# Substitutions in a nanobody against a YgiT-type zinc finger protein

An arginine in a loop of the target, a YgiT-type zinc finger protein, met four side chains of the starting nanobody at once. Beside it lay strands and a helical surface bearing both nonpolar and charged groups. All structures and binding effects described here were inferred by computation, not observed in experiments.

Target sequence: MENQRDFCTECRRETNYTLKKIKINRTIREKEYAFEITAAFCNECGGEMGIPGLMDYNMKEIDEQYRHSNILQRLECYYG

Starting nanobody: QVQLQESGGGLVQAGGSLRLSCAASGSIFSAGILGWYRQAPGKQRELVAAIFISGSTDYANSVKGRFTISRDNAANTVYLQMNSLKPEDTAVYYCNVLYISVYYDDYDYWGQGTQVTVSS

The predicted pose of the binder on its target:
Amino acid sequence: MENQRDFCTECRRETNYTLKKIKINRTIREKEYAFEITAAFCNECGGEMGIPGLMDYNMKEIDEQYRHSNILQRLECYYG
Amino acid sequence: QVQLQESGGGLVQAGGSLRLSCAASGSIFSAGILGWYRQAPGKQRELVAAIFISGSTDYANSVKGRFTISRDNAANTVYLQMNSLKPEDTAVYYCNVLYISVYYDDYDYWGQGTQVTVSS
């Protein structure tokens, strides 16, 4: 079984963590976006943890969601 | 932080081709969404082409089938191959890098532009 453990800077030791989906809001070039990303939270203190590879994963998720939002906006203008 | 320099613009006859290049300095190029925009006199800046981190591309309808965006992450360079050029393509072309940060400010970097002039 994969063990979700890593160093927690708040606890200053290795802890278990939980991955959760969270939303971040951005205004990009005067348009509103909501992106869903994955964050890691320490099971002991509840603090957000930096996990190797998670930043790169989230950048790819945002890339896809931003592109998808732009396609929908173009379709709305075309039909609408 | 990130600096963008366009090159490859110039004067070309209708039906001709040009290849624009945009070289970037800085460490975040491969994590950005890359775009080419253009602005003709008296008009708003418009999207021409974008290439996403995934490698997916989007094009303005007016250039589909004629223009191709590509990227070389090892060279920190994005390209725009422009074929079958029309006088309506005359504009200043701008390179753009958009980096959407999870926890910090987003970064939206622009080049200085390169003139493309298409004569009839």

Residues are numbered sequentially along each chain, not by an antibody scheme. The nanobody's CDR2 loop lay against target Asp63, Tyr66 and Arg67, while CDR3 reached from that helix to target Arg26, Ile28 and the loop arginine, Arg29. Each candidate was built from the template, meaning the best design so far, and compared with it.

## Isoleucine 100 to valine and serine 101 to arginine

This pair of CDR3 substitutions ranked far lower, and the template stayed. Ile100 had packed against target Ile28, Phe35, Ile62 and Tyr66, and the Ser101 backbone had hydrogen-bonded to target Arg26. The candidate had no reliable pose. Valine may have underfilled the nonpolar patch, or the new arginine may have repelled Arg26.

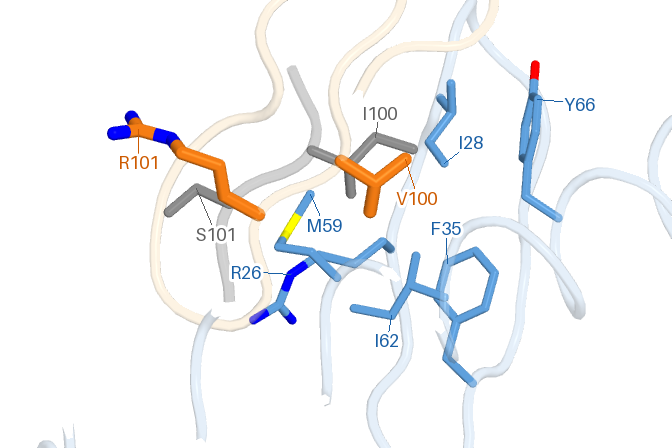
Positions 100 and 101 changed to valine and arginine near target Arg26, Ile28 and Tyr66, with old side chains gray, new ones orange and target residues blue. Throughout, dashed lines are the polar contacts of just the one model drawn; only those that persist from model to model count as bonds in the text.

## Leucine 98 to isoleucine

Isoleucine at this CDR3 position gave a poorer predicted binder and was dropped. Leu98 had rested on target Ile28 and Tyr66; Ile98 touched Arg29 and Tyr66 instead, and nanobody Phe52 lost contact with Tyr66. Branching closer to the backbone apparently suited this nonpolar surface less well.

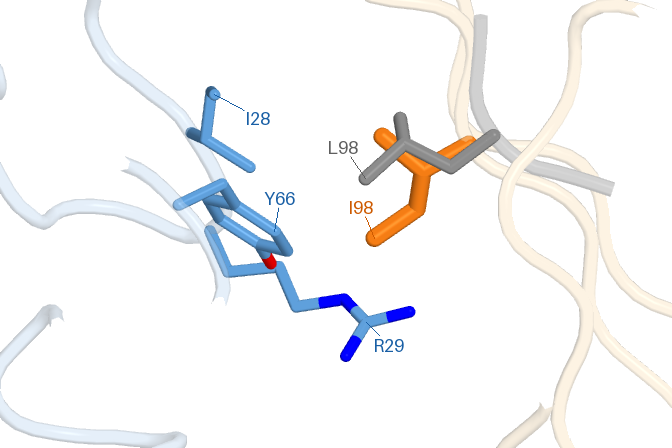
Leucine 98 to isoleucine, beside target Ile28, Arg29 and Tyr66.

## Isoleucine 100 to arginine and aspartate 108 to glutamate

The candidate with these CDR3 substitutions was far inferior by the score and was discarded. No dependable pose emerged. Arginine brought a charge to the nonpolar patch served by Ile100, while glutamate lengthened the side chain that had formed a salt bridge with target Arg29. Either could have been responsible.

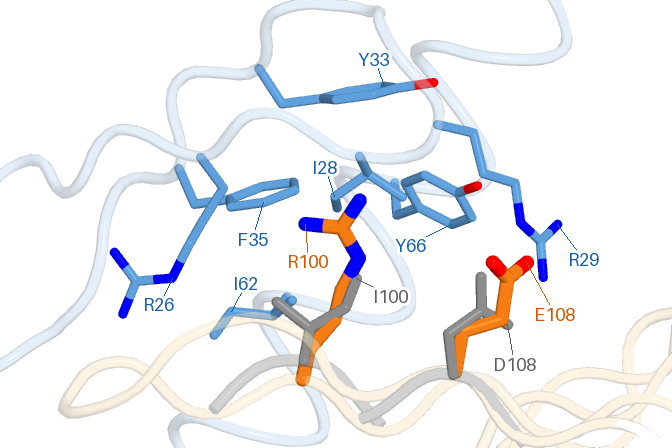
Arg100 and Glu108 laid onto the earlier pose, near target Ile28, Arg29, Phe35 and Tyr66.

## Alanine 31 to isoleucine and serine 101 to proline

With these substitutions the modelled interface improved, and the candidate became the template. In CDR1, Ile31 packed on target Met59 as alanine had, but offered more nonpolar surface. In CDR3, Pro101 kept the backbone hydrogen bond to target Arg26 and may have stiffened the loop. Nanobody Val102 shifted from target Ile37 to Asn58, while Phe52 lost target Tyr66 and Ile100 lost target Phe35. Neither substitution could be credited alone.

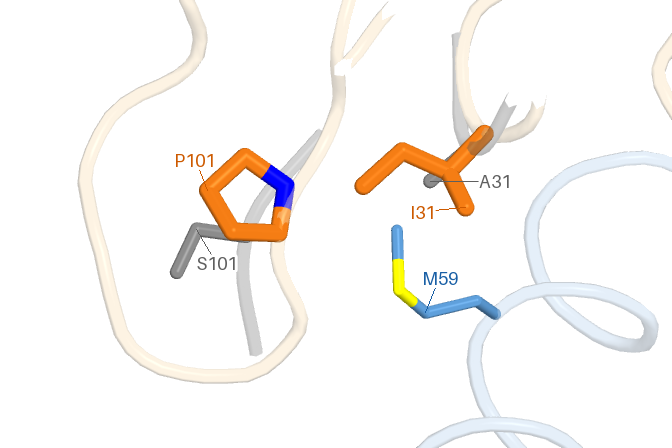
Alanine 31 to isoleucine and serine 101 to proline, shown with target Met59.

## Serine 54 to asparagine and leucine 98 to aspartate

A large reduction in affinity was predicted for this pair, so the template was kept. The candidate could not be placed with confidence. In CDR2, Ser54 had bonded to target Asp63 through its backbone, which asparagine could in principle also do. Charge at position 98, against target Ile28 and Tyr66, was the likelier problem, although it was not tested alone.

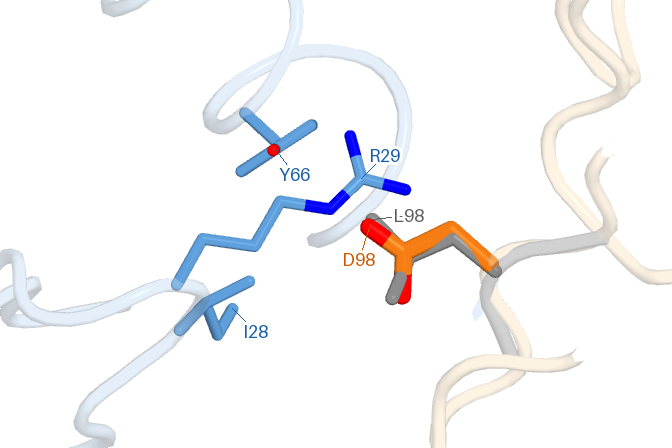
Leucine 98 to aspartate, laid onto the earlier pose beside target Ile28, Arg29 and Tyr66.

## Phenylalanine 52 to tyrosine

Tyrosine at this CDR2 position ranked about level with the template and was not adopted. Both rings packed on target Asp63 and Arg67, and the added hydroxyl brought no new contact.

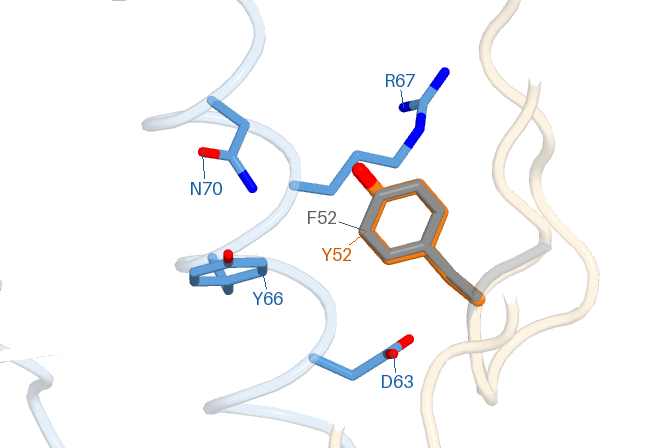
Phenylalanine 52 to tyrosine, near target Asp63, Tyr66, Arg67 and Asn70.

## Phenylalanine 52 to isoleucine and serine 56 to asparagine

Together these CDR2 substitutions made a much poorer predicted binder, which was set aside. Both original residues had packed on target Arg67, and the candidate yielded no trustworthy pose. Losing a flat ring that could lie against arginine was a plausible cause, but Asn56 may have contributed.

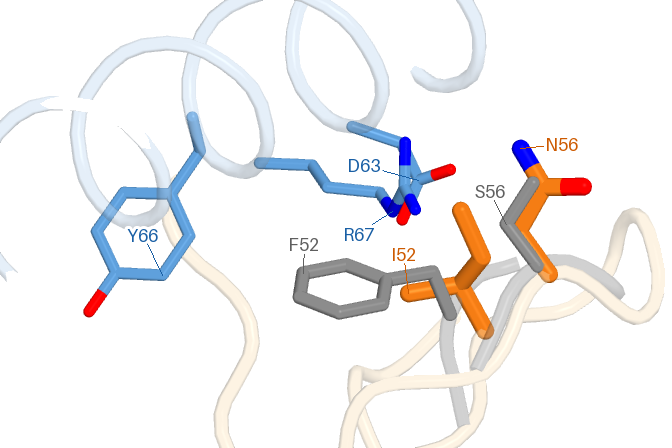
Ile52 and Asn56 laid onto the earlier pose, near target Asp63, Tyr66 and Arg67.

## Serine 56 to glutamate

Glutamate here left the score essentially unchanged, and serine remained. Like Ser56, Glu56 packed on target Arg67. Despite their opposite charges, the two formed no salt bridge.

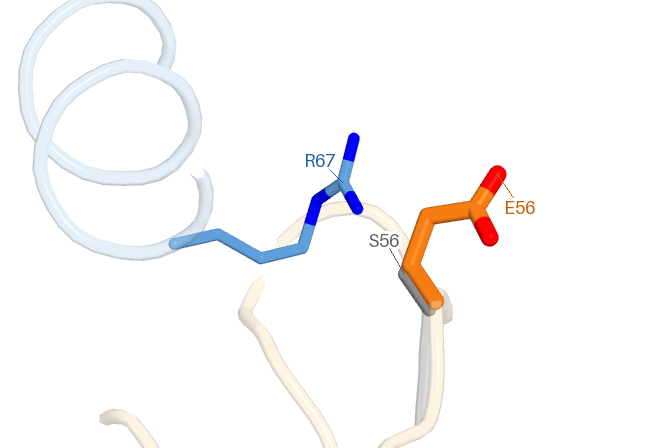
Serine 56 to glutamate, beside target Arg67.

## Isoleucine 100 to phenylalanine

The modelled interface deteriorated sharply with phenylalanine, and isoleucine was retained. The ring kept target Ile28, Ile62 and Tyr66 and added Phe35, and nanobody Asp106 regained a salt bridge with target Arg26. However, nanobody Ile31 lost target Met59, and Val102 moved from target Asn58 back to Ile37. The bulkier residue may have displaced its neighbours from the helix.

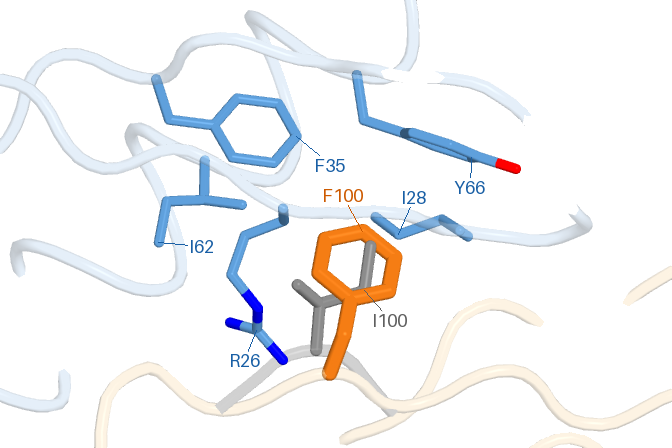
Isoleucine 100 to phenylalanine, among target Ile28, Phe35, Ile62 and Tyr66.

## Phenylalanine 52 to tyrosine and tyrosine 104 to glycine

This candidate ranked higher, and both substitutions entered the template. Tyr52 again packed on target Asp63 and Arg67. In CDR3, Tyr104 had made a backbone hydrogen bond to target Arg26; Gly104 only grazed that arginine, but nanobody Asp106 formed a salt bridge with it. Because Tyr52 alone had been neutral, the gain probably depended on glycine, which may have let the loop settle differently.

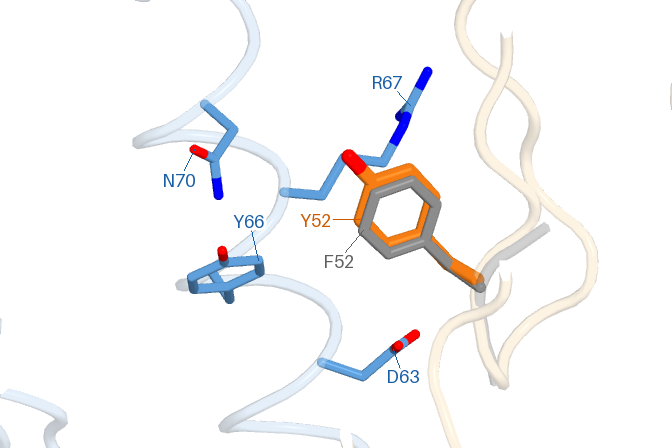
Phenylalanine 52 to tyrosine, shown with target Asp63, Tyr66, Arg67 and Asn70.

## Valine 102 to leucine and tyrosine 103 to phenylalanine

These CDR3 substitutions were expected to reduce affinity and were not kept. Val102 had made a backbone hydrogen bond to target Arg26 and packed on Met55, Asn58, Met59 and Ile62. Leucine lost Arg26 and Ile62 while reaching Ile37. Tyr103 had hydrogen-bonded to target Glu48 and packed on it and Met55, whereas Phe103, lacking the hydroxyl, held no stable contact. New contacts from nanobody Asp58 and Tyr59 to target Ile71 and Arg74 evidently did not compensate.

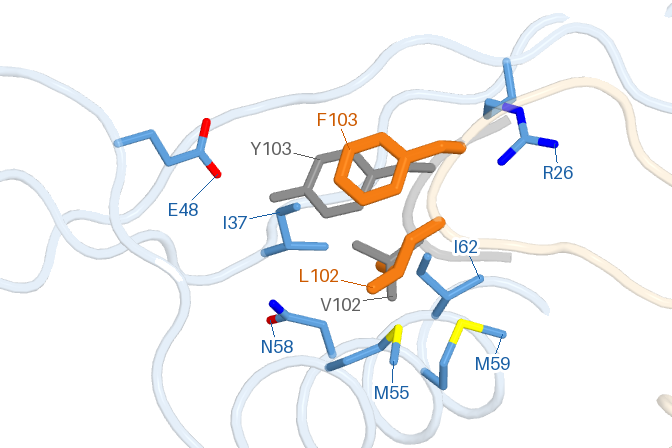
Valine 102 to leucine and tyrosine 103 to phenylalanine, near target Arg26, Glu48, Met55 and Ile62.

## Aspartate 106 to proline

Proline at this CDR3 position was superior by the score and joined the template. Asp106 had formed a salt bridge with target Arg26 and packed on Ile28; Pro106 packed on both. Nanobody Ile100 regained target Phe35 and Trp110 regained target Arg29, although Pro101 lost its backbone bond to Arg26. Nonpolar packing and a more constrained loop seemingly outweighed the lost polar contacts.

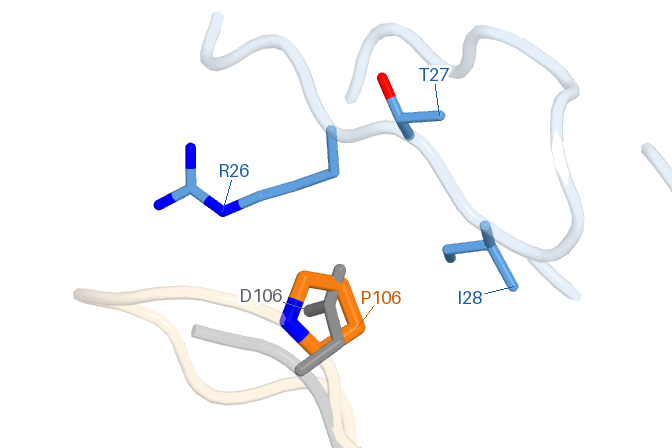
Aspartate 106 to proline, against target Arg26, Thr27 and Ile28.

## Isoleucine 53 to leucine and proline 101 to glycine

The pair ranked lower, leaving the template in place. In CDR2, Leu53 preserved both the packing and the backbone hydrogen bond to target Asp63. Pro101 had only brushed target Arg26 and Ile62, and glycine brushed Ile62 alone, but nanobody Val102 lost its packing on Ile62. Glycine may have loosened the loop, though its effect was not isolated.

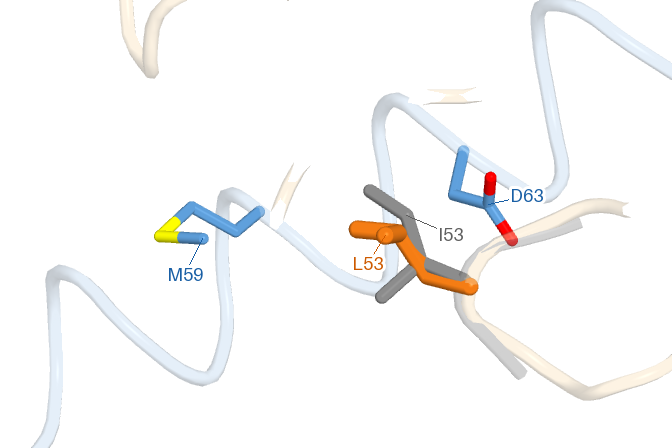
Isoleucine 53 to leucine and proline 101 to glycine, with target Met59 and Asp63.

## Tyrosine 107 to leucine

Leucine made no appreciable difference to predicted affinity, so tyrosine stayed. Neither residue at this CDR3 position had lasting contact with the target.

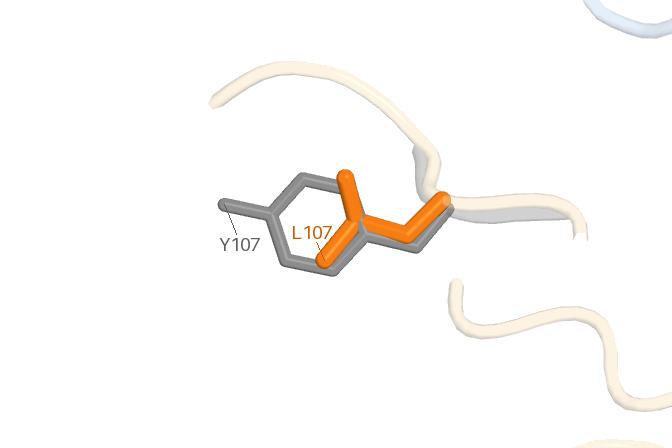
Tyrosine 107 to leucine, with no target residue close enough to be drawn.

## Threonine 57 to tryptophan and proline 101 to valine

This combination was a far poorer predicted binder and was abandoned. In CDR2, Thr57 had made a backbone hydrogen bond to target Arg67, which Trp57 scarcely reached. Val101 restored a backbone bond to target Arg26, and nanobody Ser54 and Asp58 gained polar contacts with target Asp63 and Arg74. Yet nanobody Val102 lost its packing on target Asn58, Met59 and Ile62. Either substitution could have caused that shift.

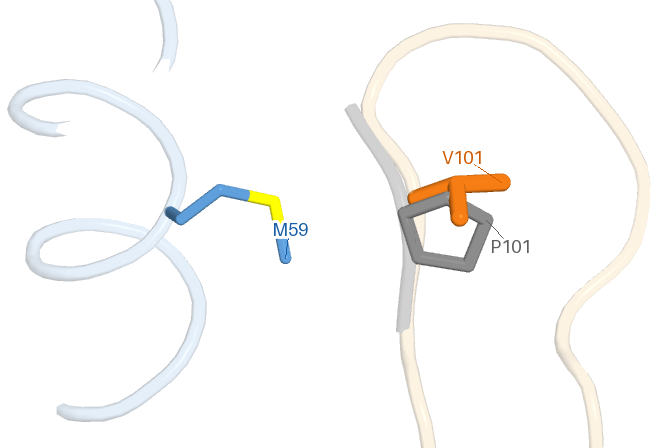
Proline 101 to valine, shown with target Met59.

## Aspartate 108 to leucine

With leucine here the modelled interface deteriorated greatly, and aspartate was kept. Asp108 had packed on target Arg29 and formed a salt bridge with it. The candidate took a different pose, in which the Leu108 backbone bonded to target Gln4. This suggested that the charge pair helped anchor the original orientation.

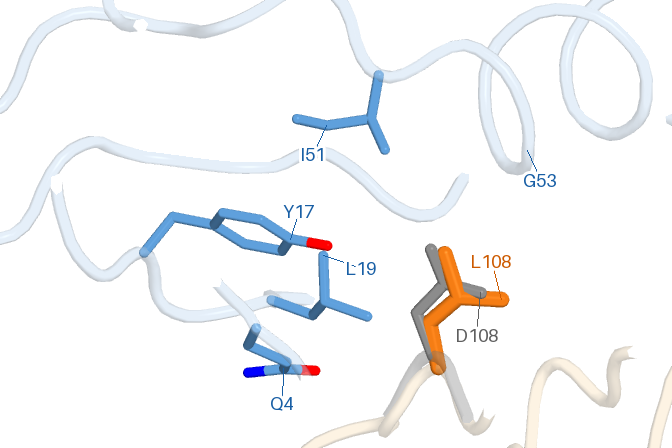
Aspartate 108 to leucine, with the old binder laid onto the new pose near target Gln4, Tyr17 and Leu19.

## The final design

The best design was the template carrying Ile31, Tyr52, Pro101, Gly104 and Pro106. It ranked far higher than the starting nanobody, and its interface was predicted with confidence.

Final nanobody: QVQLQESGGGLVQAGGSLRLSCAASGSIFSIGILGWYRQAPGKQRELVAAIYISGSTDYANSVKGRFTISRDNAANTVYLQMNSLKPEDTAVYYCNVLYIPVYGDPYDYWGQGTQVTVSS

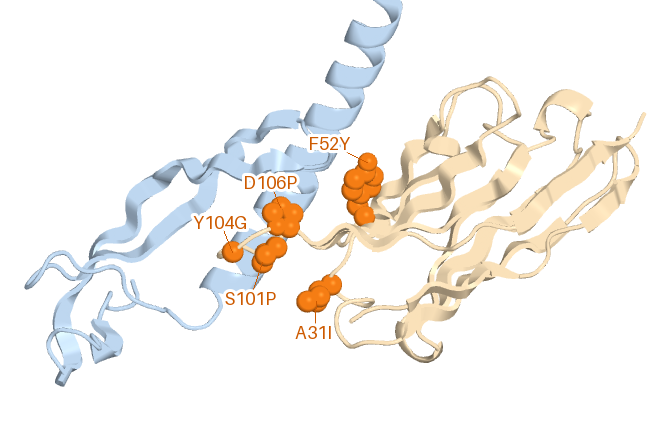
The final complex, with the target pale blue, the nanobody pale orange and side chains that differ from the start as orange spheres.

## What the predictions favored

The predictions favored medium-sized aliphatic side chains on the target's nonpolar surface: Leu98 on Ile28 and Tyr66, Ile100 on those two plus Phe35 and Ile62, and Val102 on Met55, Met59 and Ile62. Nanobody Ile31 and Ile33 extended this packing to target Met59 and Tyr66.

Around that core, target Arg29 called for an acidic partner, Asp108, supported by nanobody Tyr37, Asn96 and Trp110. Target Asp63 and Arg67 accepted either phenylalanine or tyrosine at position 52, alongside CDR2 backbone bonds and a salt bridge from Asp58. Nanobody Tyr103 supplied a hydrogen bond to target Glu48. Near target Arg26, the favored CDR3 had prolines at 101 and 106 and glycine at 104, with backbone bonds from positions 102 and 104. Positions 56 and 107 tolerated the substitutions tried there alone.

The clearest things to avoid were phenylalanine at 100, isoleucine at 98 and loss of the acid at 108. Charge at 98 or 100 and replacement of Pro101 also appeared unfavorable, though only in paired substitutions. Added contacts were no guarantee of higher predicted affinity when packing elsewhere was lost.